This target is the multi-ubiquitin domain-containing protein, from bacteria.

Target sequence: MTSRDADKGFDIIVNGTNHSVPNDEVSFDQVVDIAYPSGGRGPLITYTVDFYNGAGRPPEGKLTKDQKAKIKDGTVFNVTRTDRS

Starting binder sequence: EPKYKFGMFPLKDAKKVIKKTKNPLLRAGLELLLEGPKEDIEIEDKDGDKITINKNGNLTFTAADPKKYKEIKVQLVELSSGTPYLIIIIKLPD

Modelled complex:
């Protein structure tokens, strides 16, 4: 299949890099794994997810562990990893 | 809660953004970002304002005196269409 199938996905920007995702929403864990694919989880590791230009209301804010963000082409996520070990 | 301004501009309009940028360090940083630096860059001026630019096209400006804004992030990205964009996120005080 050609570039025409890519039109079904959504372009999101995670830490300044474009990523194509298939659905119109993303979870906290999806975004963290895009930003830090080897970053891991643990009691001394904290992830903070800020988003902008979302498709939901409000269109910007923080994404928490139990939430999903509605997205559109150009939704931006900035993910911070803190390791206190 | 912190307040933000968000802008997303086709790269063809980047010279207009640079012309409207009054802070000389930020303007120099935007010029460097558009040139595509080969190495990560960090510059601090005498006022304490700071620019960092990484090779992935991400610029962060941090004001020493955040009366107007605390931080500006600029991201140069290319969407799947092949169209390049300049994303600007301004973190406002209060």
């Amino acid at each position: 299949m050609t570039s025409r199938d890519a039109d079904k996905g959504f372009d999101i920007i995670v830490n300044g890099t474009n990523h194509s995702v298939p659905n119109d929403e993303v979870s906290f864990d999806q975004v963290v794994d895009i930003a830090y694919p080897s970053g891991g989880r643990g009691p001394l590791i904290t992830y903070t997810v800020d988003f902008y230009n979302g498709a939901g209301r409000p269109p910007e804010g923080k994404l928490t562990k139990d939430q999903k963000a509605k997205i559109k082409d150009g939704t931006v996520f900035n993910v911070t990893r803190t390791d206190r070990s | 809660e912190p307040k933000y301004k968000f802008g997303m501009f086709p790269l063809k309009d980047a010279k207009k953004v640079i012309k409207k940028t009054k802070n000389p360090l930020l303007r120099a940083g935007l010029e460097l970002l558009l040139e595509g630096p080969k190495e990560d860059i960090e510059i601090e001026d005498k006022d304490g304002d700071k620019i960092t630019i990484n090779k992935n096209g991400n610029l962060t400006f941090t004001a020493a005196d955040p009366k107007k804004y605390k931080e500006i992030k600029v991201q140069l990205v290319e969407l799947s269409s092949g169209t390049p964009y300049l994303i600007i996120i301004i973190k406002l005080p209060d």

Every structure and every outcome below is computed; no binding has been measured in a lab.

## p.Phe6Gln

Problem: The starting binder is the first baseline. Its Phe6, on strand 1, packs on target residues Tyr52, Asn53 and Val76. Can a polar glutamine take over there?

Solution: Predicted affinity falls sharply, and the baseline stays. Phe6 gives the baseline a broad nonpolar contact, whereas with Gln6 the model settles on no reliable placement of the binder, so no new contacts can be read. A likely reason is that glutamine, polar and without an aromatic ring, cannot replace that packing.

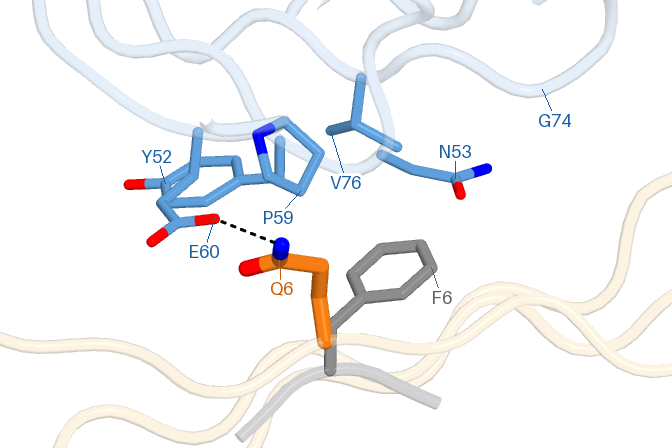
Close-up of p.Phe6Gln, with the old side chain in gray, the new one in orange and target residues including Tyr52, Asn53 and Val76 in blue. Here and below, any dashes link polar atoms that lie close in one sampled model; some don't hold up in repeat predictions, and the text doesn't count them.

## p.Leu79His

Problem: Leu79 sits on strand 5 of the binder and packs on the target's Asp11. Would histidine, a polar ring, serve better beside that acid?

Solution: The design ranks far lower than the baseline, which is kept. Leu79's packing on Asp11 is the contact at stake, and the histidine version yields no dependable arrangement to compare it with. Histidine's greater polarity may suit this spot poorly, though the contacts alone cannot show it.

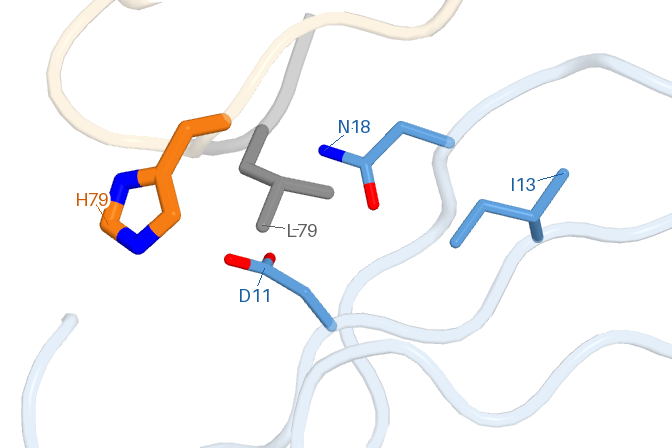
Close-up of p.Leu79His, laid onto the earlier design's pose, with target residues Asp11, Ile13 and Asn18.

## p.Ile89Thr

Problem: On strand 6, the binder's Ile89 packs on target Tyr52. Can the smaller, more polar threonine hold that place?

Solution: This change is predicted to destabilize the complex strongly, so the baseline is unchanged. Isoleucine offers Tyr52 a fully nonpolar side chain; threonine swaps part of it for a hydroxyl, and the predicted docking is no longer trustworthy. The loss of nonpolar surface against the aromatic ring is a plausible cause.

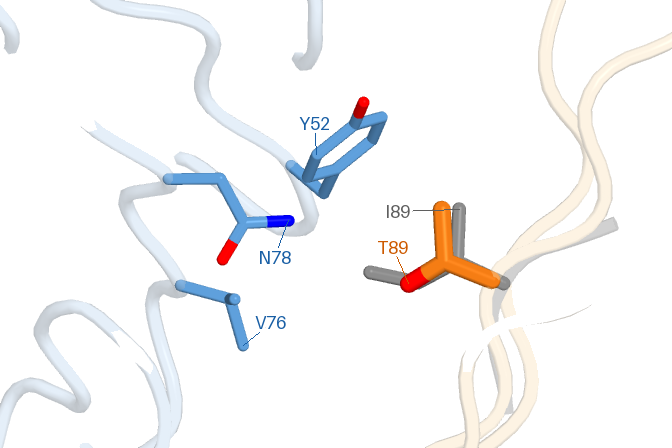
Close-up of p.Ile89Thr, laid onto the earlier design's pose, with target residues Tyr52, Val76 and Asn78.

## p.Tyr4Val and p.Phe6Gln

Problem: Two strand 1 residues change together. Tyr4 packs on target Tyr52, and Phe6 packs on Tyr52, Asn53 and Val76. Does glutamine at position 6 work better with valine at position 4?

Solution: Predicted affinity decreases by a wide margin, leaving the baseline in place. Here the contacts can be read. Val4 still packs on Tyr52, while the side chain of Gln6 hydrogen-bonds to the backbone of Asn53 and to Glu60. Ile89 and Lys91 gain contacts too, but Gln75 loses its hydrogen bond to Asn78. It seems that the new polar contacts do not repay the lost packing of Phe6, although the pair does not separate the two changes.

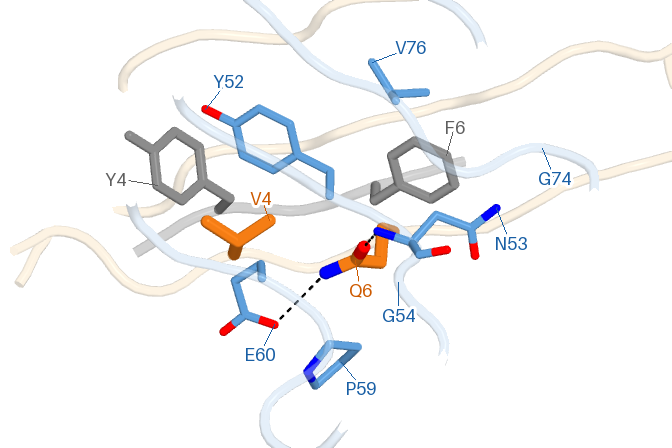
Close-up of p.Tyr4Val and p.Phe6Gln, with target residues including Tyr52, Asn53, Glu60 and Val76.

## p.Leu76Val and p.Leu79Tyr

Problem: Both residues lie on strand 5. Leu76 only grazes target Gly16, while Leu79 packs on Asp11. Can a smaller side chain at 76 and a large aromatic one at 79 improve the fit?

Solution: The design ranks much lower, and the baseline stands. Neither Val76 nor Tyr79 can be assigned contacts, because the predicted placement is unreliable. Tyrosine is bulkier and more polar than leucine, which may not suit position 79, but the blame cannot be divided between the two changes.

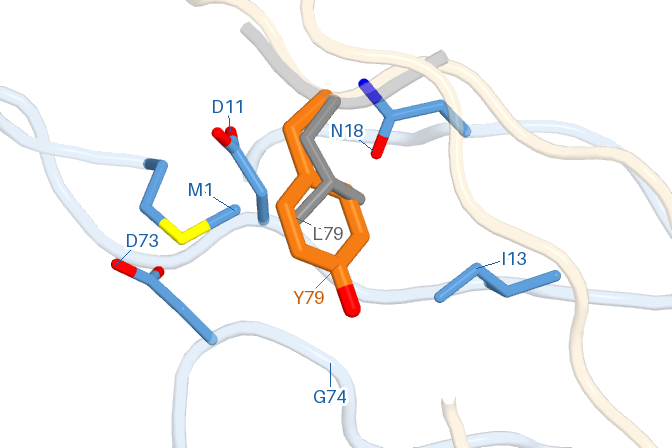
Close-up of p.Leu79Tyr, with target residues including Asp11, Ile13, Asp73 and Gly74.

## p.Asn58His, p.Glu78Ser and p.Ile89Val

Problem: Three strands are altered at once. Asn58 on strand 4 lightly touches target Asn15 and Gly16, Glu78 on strand 5 hydrogen-bonds to Asn18 through its backbone, and Ile89 on strand 6 packs on Tyr52. Can histidine, serine and valine share these jobs?

Solution: Predicted affinity falls steeply, so none of the three is carried forward. The model gives no firm docking from which to read replacement contacts. Valine is smaller than isoleucine and may cover less of Tyr52, but this combination cannot say which change does the damage.

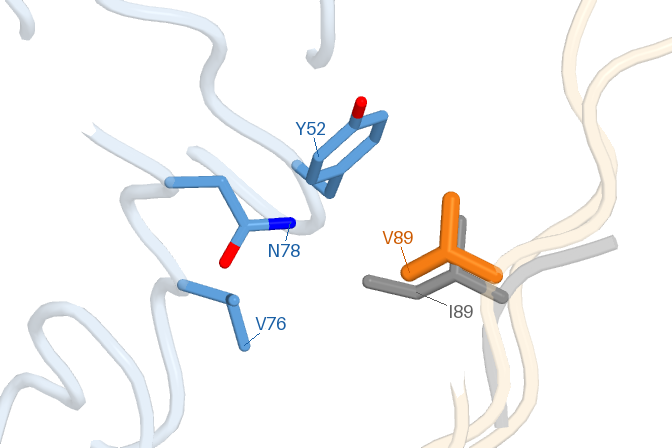
Close-up of p.Ile89Val, with target residues Tyr52, Val76 and Asn78.

## p.Tyr4Ser

Problem: Tyr4, on strand 1, packs on target Tyr52. What happens if that aromatic side chain shrinks to a small, polar serine?

Solution: Predicted affinity rises, and this design becomes the new baseline. Ser4 makes only slight contact with Tyr52 and Glu60, so the gain does not come from a stronger contact at position 4. Elsewhere, the binder's Lys91 forms a salt bridge with target Asp50. That pairing of opposite charges may more than offset the lost packing.

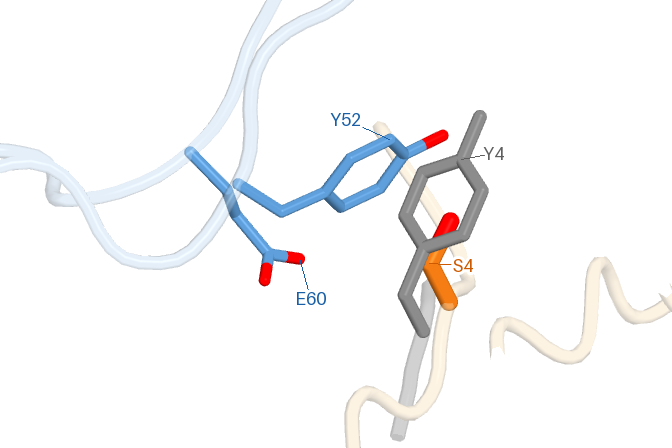
Close-up of p.Tyr4Ser, with target residues Tyr52 and Glu60.

## p.Glu42Ala and p.Gln75Tyr

Problem: Glu42, on strand 2, has no steady contact with the target. Gln75, on strand 5, packs on Gly16 and hydrogen-bonds to Asn78. Can alanine at 42 and tyrosine at 75 add anything?

Solution: The pair ranks higher and is the new baseline. Tyr75 keeps the hydrogen bond to Asn78 and packs on Ile13, Gly16 and Val76, a wider contact than Gln75 makes. Asn58 now packs on Gly16, while Val77 no longer does. Tyrosine's large ring, with a polar hydroxyl, plausibly helps, but Glu42Ala is not tested separately.

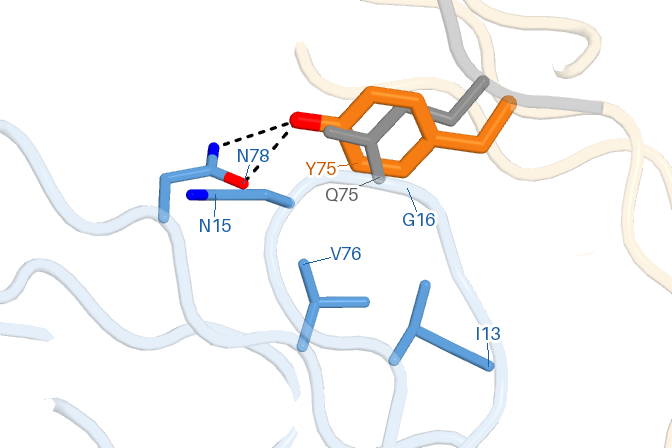
Close-up of p.Gln75Tyr, with target residues including Ile13, Gly16, Val76 and Asn78.

## p.Val77Ser and p.Leu79Met

Problem: Strand 5 changes at two positions. Val77 packs on target Ile13, and Leu79 packs on Asp11. Would serine and the flexible methionine reach more of the surface?

Solution: The pair is predicted to destabilize the complex, and the baseline remains. Ser77 keeps its packing on Ile13 and its side chain hydrogen-bonds to the backbone of Gly16; Met79 reaches Asp11, Asp73 and Gly74. Against these gains, Met8 loses Gly74, Asn58 loses its packing on Gly16 and Tyr75 loses Ile13. Those losses may outweigh the added contacts.

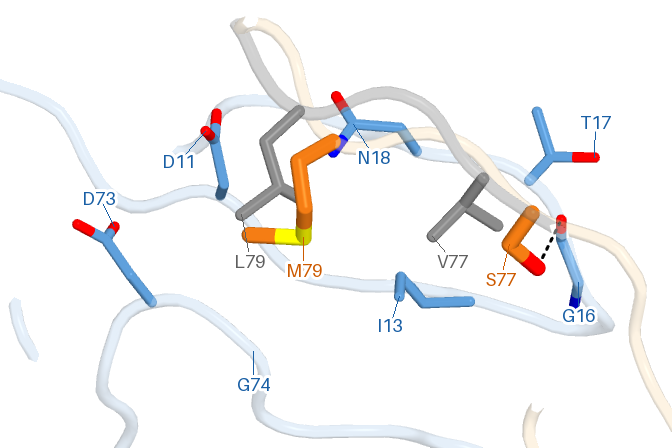
Close-up of p.Val77Ser and p.Leu79Met, with target residues including Asp11, Ile13, Gly16 and Asp73.

## p.Tyr75Arg

Problem: Tyr75 on strand 5 packs on target Ile13, Gly16 and Val76 and hydrogen-bonds to Asn78. Can a long, positively charged arginine cover the same ground?

Solution: It ranks far below the baseline, which is retained. The arginine version has no trustworthy docking, so its contacts stay unknown. One likely factor is that a charged side chain is a poor match for the nonpolar Ile13 and Val76.

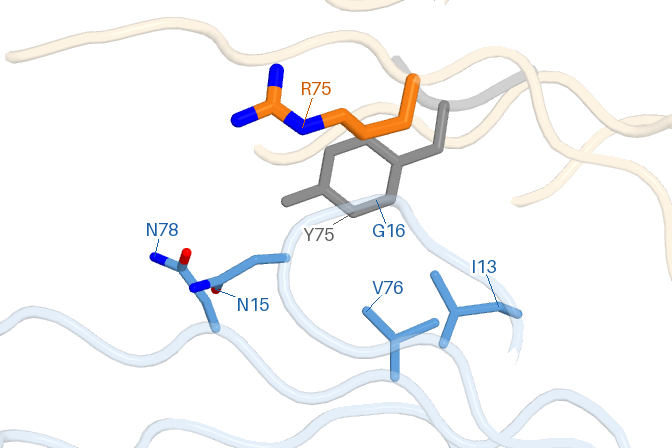
Close-up of p.Tyr75Arg, with target residues including Ile13, Gly16, Val76 and Asn78.

## p.Thr60Ile, p.Glu78Lys and p.Leu79Met

Problem: Thr60 on strand 4 has no steady target contact. On strand 5, Glu78 hydrogen-bonds to Asn18 through its backbone and Leu79 packs on Asp11. What do isoleucine, lysine and methionine do together?

Solution: Predicted affinity is essentially unchanged, and the baseline is kept. Lys78 preserves the backbone hydrogen bond, which does not depend on side-chain charge. Met79 packs on Asp11, Ile13 and Asp73, while Asn58 loses its packing on Gly16. Gains and losses may roughly cancel.

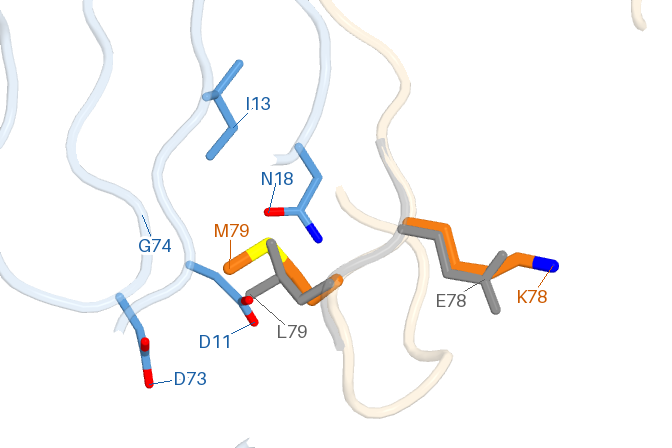
Close-up of p.Glu78Lys and p.Leu79Met, with target residues including Asp11, Ile13, Asn18 and Asp73.

## p.Val77Ser

Problem: Serine now replaces strand 5's Val77 alone. Can its hydroxyl make up for less nonpolar packing on target Ile13?

Solution: The design ranks lower, so valine stays in the baseline. Ser77 still packs on Ile13 and adds a side-chain hydrogen bond to the backbone of Gly16. Leu79 gains Ile13 and Tyr75 gains Asn15, yet Tyr75 loses Ile13, Met8 loses Gly74 and Asn58 loses its packing on Gly16. As with the earlier pair, these losses may cost more than the new bond returns.

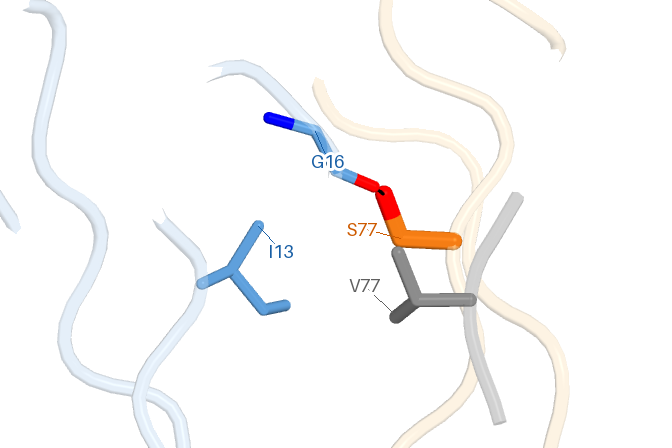
Close-up of p.Val77Ser, with target residues Ile13 and Gly16.

## p.Glu78Gln

Problem: Glu78 on strand 5 meets target Asn18 through its backbone. Does removing the side chain's negative charge matter?

Solution: There is no clear change in predicted affinity, and the baseline stands. Gln78 keeps the same backbone hydrogen bond to Asn18. The side chain itself has no listed contact before or after, which fits the flat result.

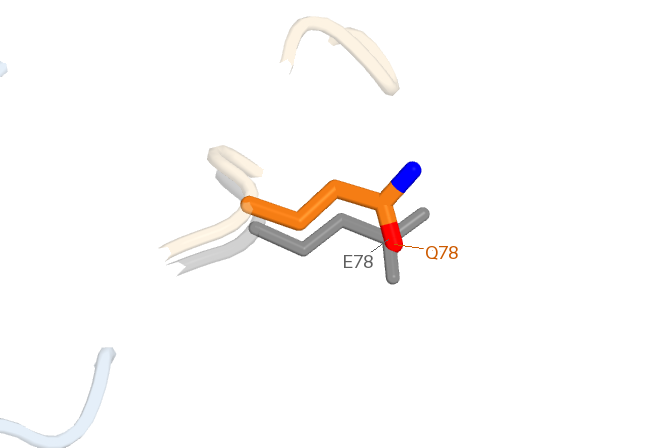
Close-up of p.Glu78Gln, where no target residue is close enough to be drawn.

## p.Leu79Arg

Problem: Leu79 packs on target Asp11 from strand 5. Would a positively charged arginine exploit that negative charge?

Solution: Predicted affinity drops sharply, and leucine is retained. Opposite charges might be expected to attract, but the model finds no dependable placement for the arginine design. The contacts do not explain why.

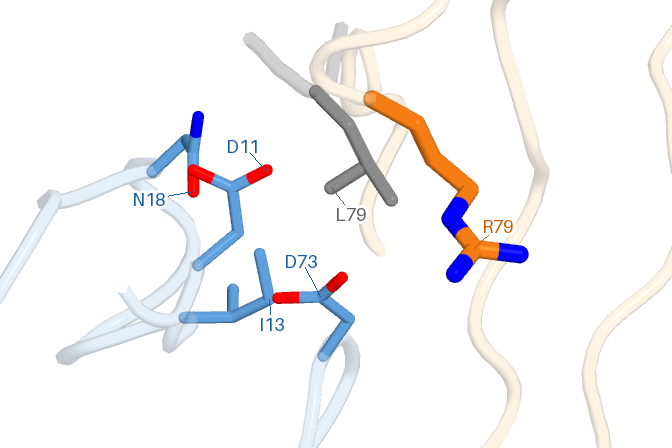
Close-up of p.Leu79Arg, laid onto the earlier design's pose, with target residues including Asp11, Ile13 and Asp73.

## p.Val77Thr

Problem: Threonine is close to valine in size but carries a hydroxyl. Can it replace Val77, which packs on target Ile13 from strand 5?

Solution: The change is predicted to destabilize the complex severely, so the baseline does not move. No reliable docking emerges for Thr77. Since serine, also a hydroxyl-bearing residue, keeps a readable interface here, polarity alone does not account for the result, and the contacts offer no further clue.

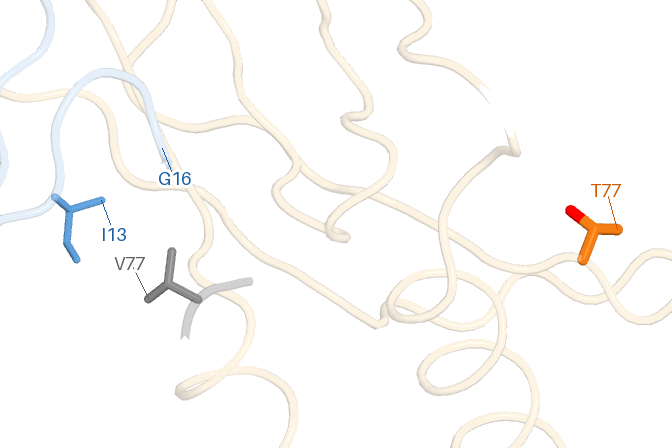
Close-up of p.Val77Thr, laid onto the earlier design's pose, with target residues Ile13 and Gly16.

## p.Asn58Ser, p.Lys73Met and p.Ser80Tyr

Problem: Asn58 on strand 4 hydrogen-bonds through its side chain to the backbone of target Asn15 and packs on Gly16. Lys73 on strand 5 grazes Asn78, and Ser80, in a loop, hydrogen-bonds to Asp11 through both backbone and side chain. Can serine, methionine and tyrosine replace them?

Solution: The triple change ranks far lower and is not adopted. Its docking is too uncertain to show which contacts survive. Tyrosine's bulk could disturb the close meeting of Ser80 and Asp11, but no single change can be held responsible.

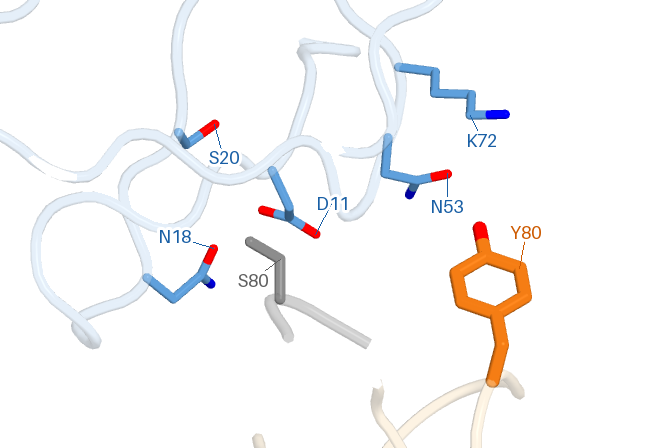
Close-up of p.Ser80Tyr, laid onto the earlier design's pose, with target residues including Asp11, Asn18 and Asn53.

## p.Phe6Leu

Problem: Leucine keeps position 6 on strand 1 nonpolar but removes the ring. Is that enough to hold target Tyr52, Asn53 and Val76?

Solution: Predicted affinity falls heavily, and phenylalanine stays. Leu6 packs only on Asn53, losing Tyr52 and Val76, and the binder's Ile87 also loses its packing on Val76. Leucine's smaller, non-aromatic side chain probably fills too little of this site.

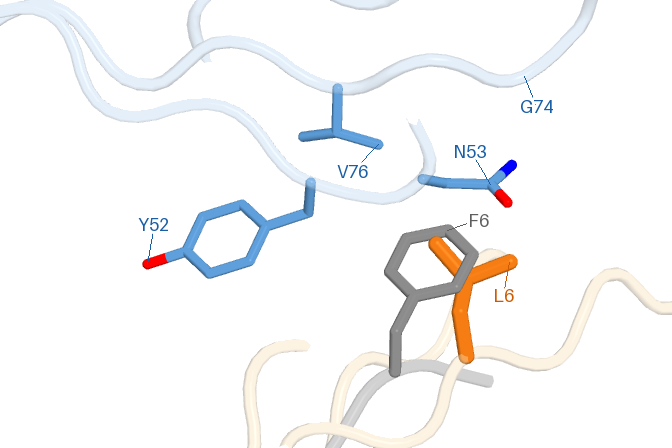
Close-up of p.Phe6Leu, with target residues Tyr52, Asn53, Gly74 and Val76.

## p.Phe61Leu, p.Lys73Ile and p.Val77Ser

Problem: Phe61 on strand 4 has no steady target contact, Lys73 on strand 5 grazes Asn78, and Val77 packs on Ile13. How does serine at 77 fare alongside leucine at 61 and isoleucine at 73?

Solution: Predicted affinity increases, and this design replaces the baseline. Ser77 again packs on Ile13, with its side chain hydrogen-bonded to the backbone of Gly16. Leu79 gains Ile13, Tyr75 gains Asn15, and Lys91 gains a hydrogen bond to Asn78. Several losses seen with serine alone recur, so the benefit depends on the company serine keeps. Whether Leu61, Ile73 or both supply it is unresolved.

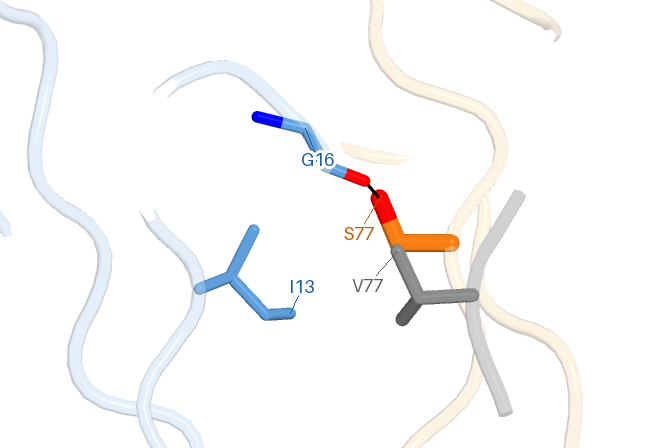
Close-up of p.Val77Ser, with target residues Ile13 and Gly16.

## The best design

This last design is the overall best, and it ranks far higher than the starting binder. It carries p.Tyr4Ser, p.Glu42Ala, p.Phe61Leu, p.Lys73Ile, p.Gln75Tyr and p.Val77Ser.

Final binder sequence: EPKSKFGMFPLKDAKKVIKKTKNPLLRAGLELLLEGPKEDIAIEDKDGDKITINKNGNLTLTAADPKKYKEIIVYLSELSSGTPYLIIIIKLPD

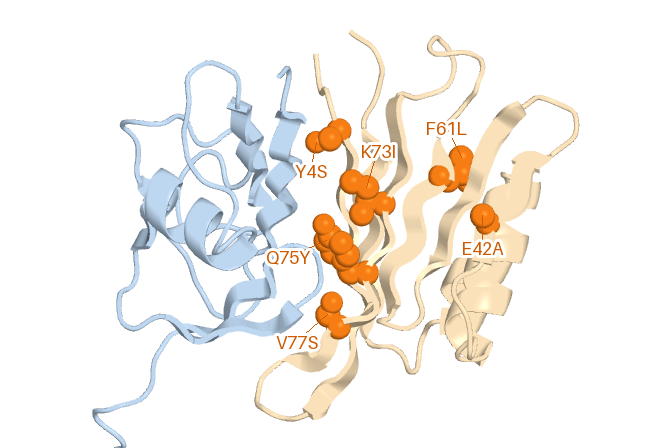
The whole final complex, with the target in pale blue, the binder in pale orange and the side chains that differ from the start as orange spheres.

## What this target wants from a binder

The predictions favor an aromatic, nonpolar anchor at binder position 6, against target Tyr52, Asn53 and Val76. Keep Phe6: both glutamine and leucine fare far worse. Isoleucine at 89 also looks valuable against Tyr52; threonine alone is strongly disfavored, while valine is tested only in a losing combination.

At position 75, tyrosine combines broad packing with a hydrogen bond to Asn78. Arginine should be avoided there. At position 79, favor leucine; methionine may be tolerated, but histidine and arginine are strongly disfavored, and tyrosine fails in a pair.

Position 77 depends on context. Valine beats serine alone, serine succeeds with Leu61 and Ile73, and threonine is best avoided. Position 78 tolerates glutamine, and lysine in combination, consistent with its contact running through the backbone.

A small serine at position 4 is favored over tyrosine, leaving Lys91 to pair with Asp50. Keeping Asn58 and Ser80 preserves polar contacts with Asn15 and Asp11, though neither position has been tested alone.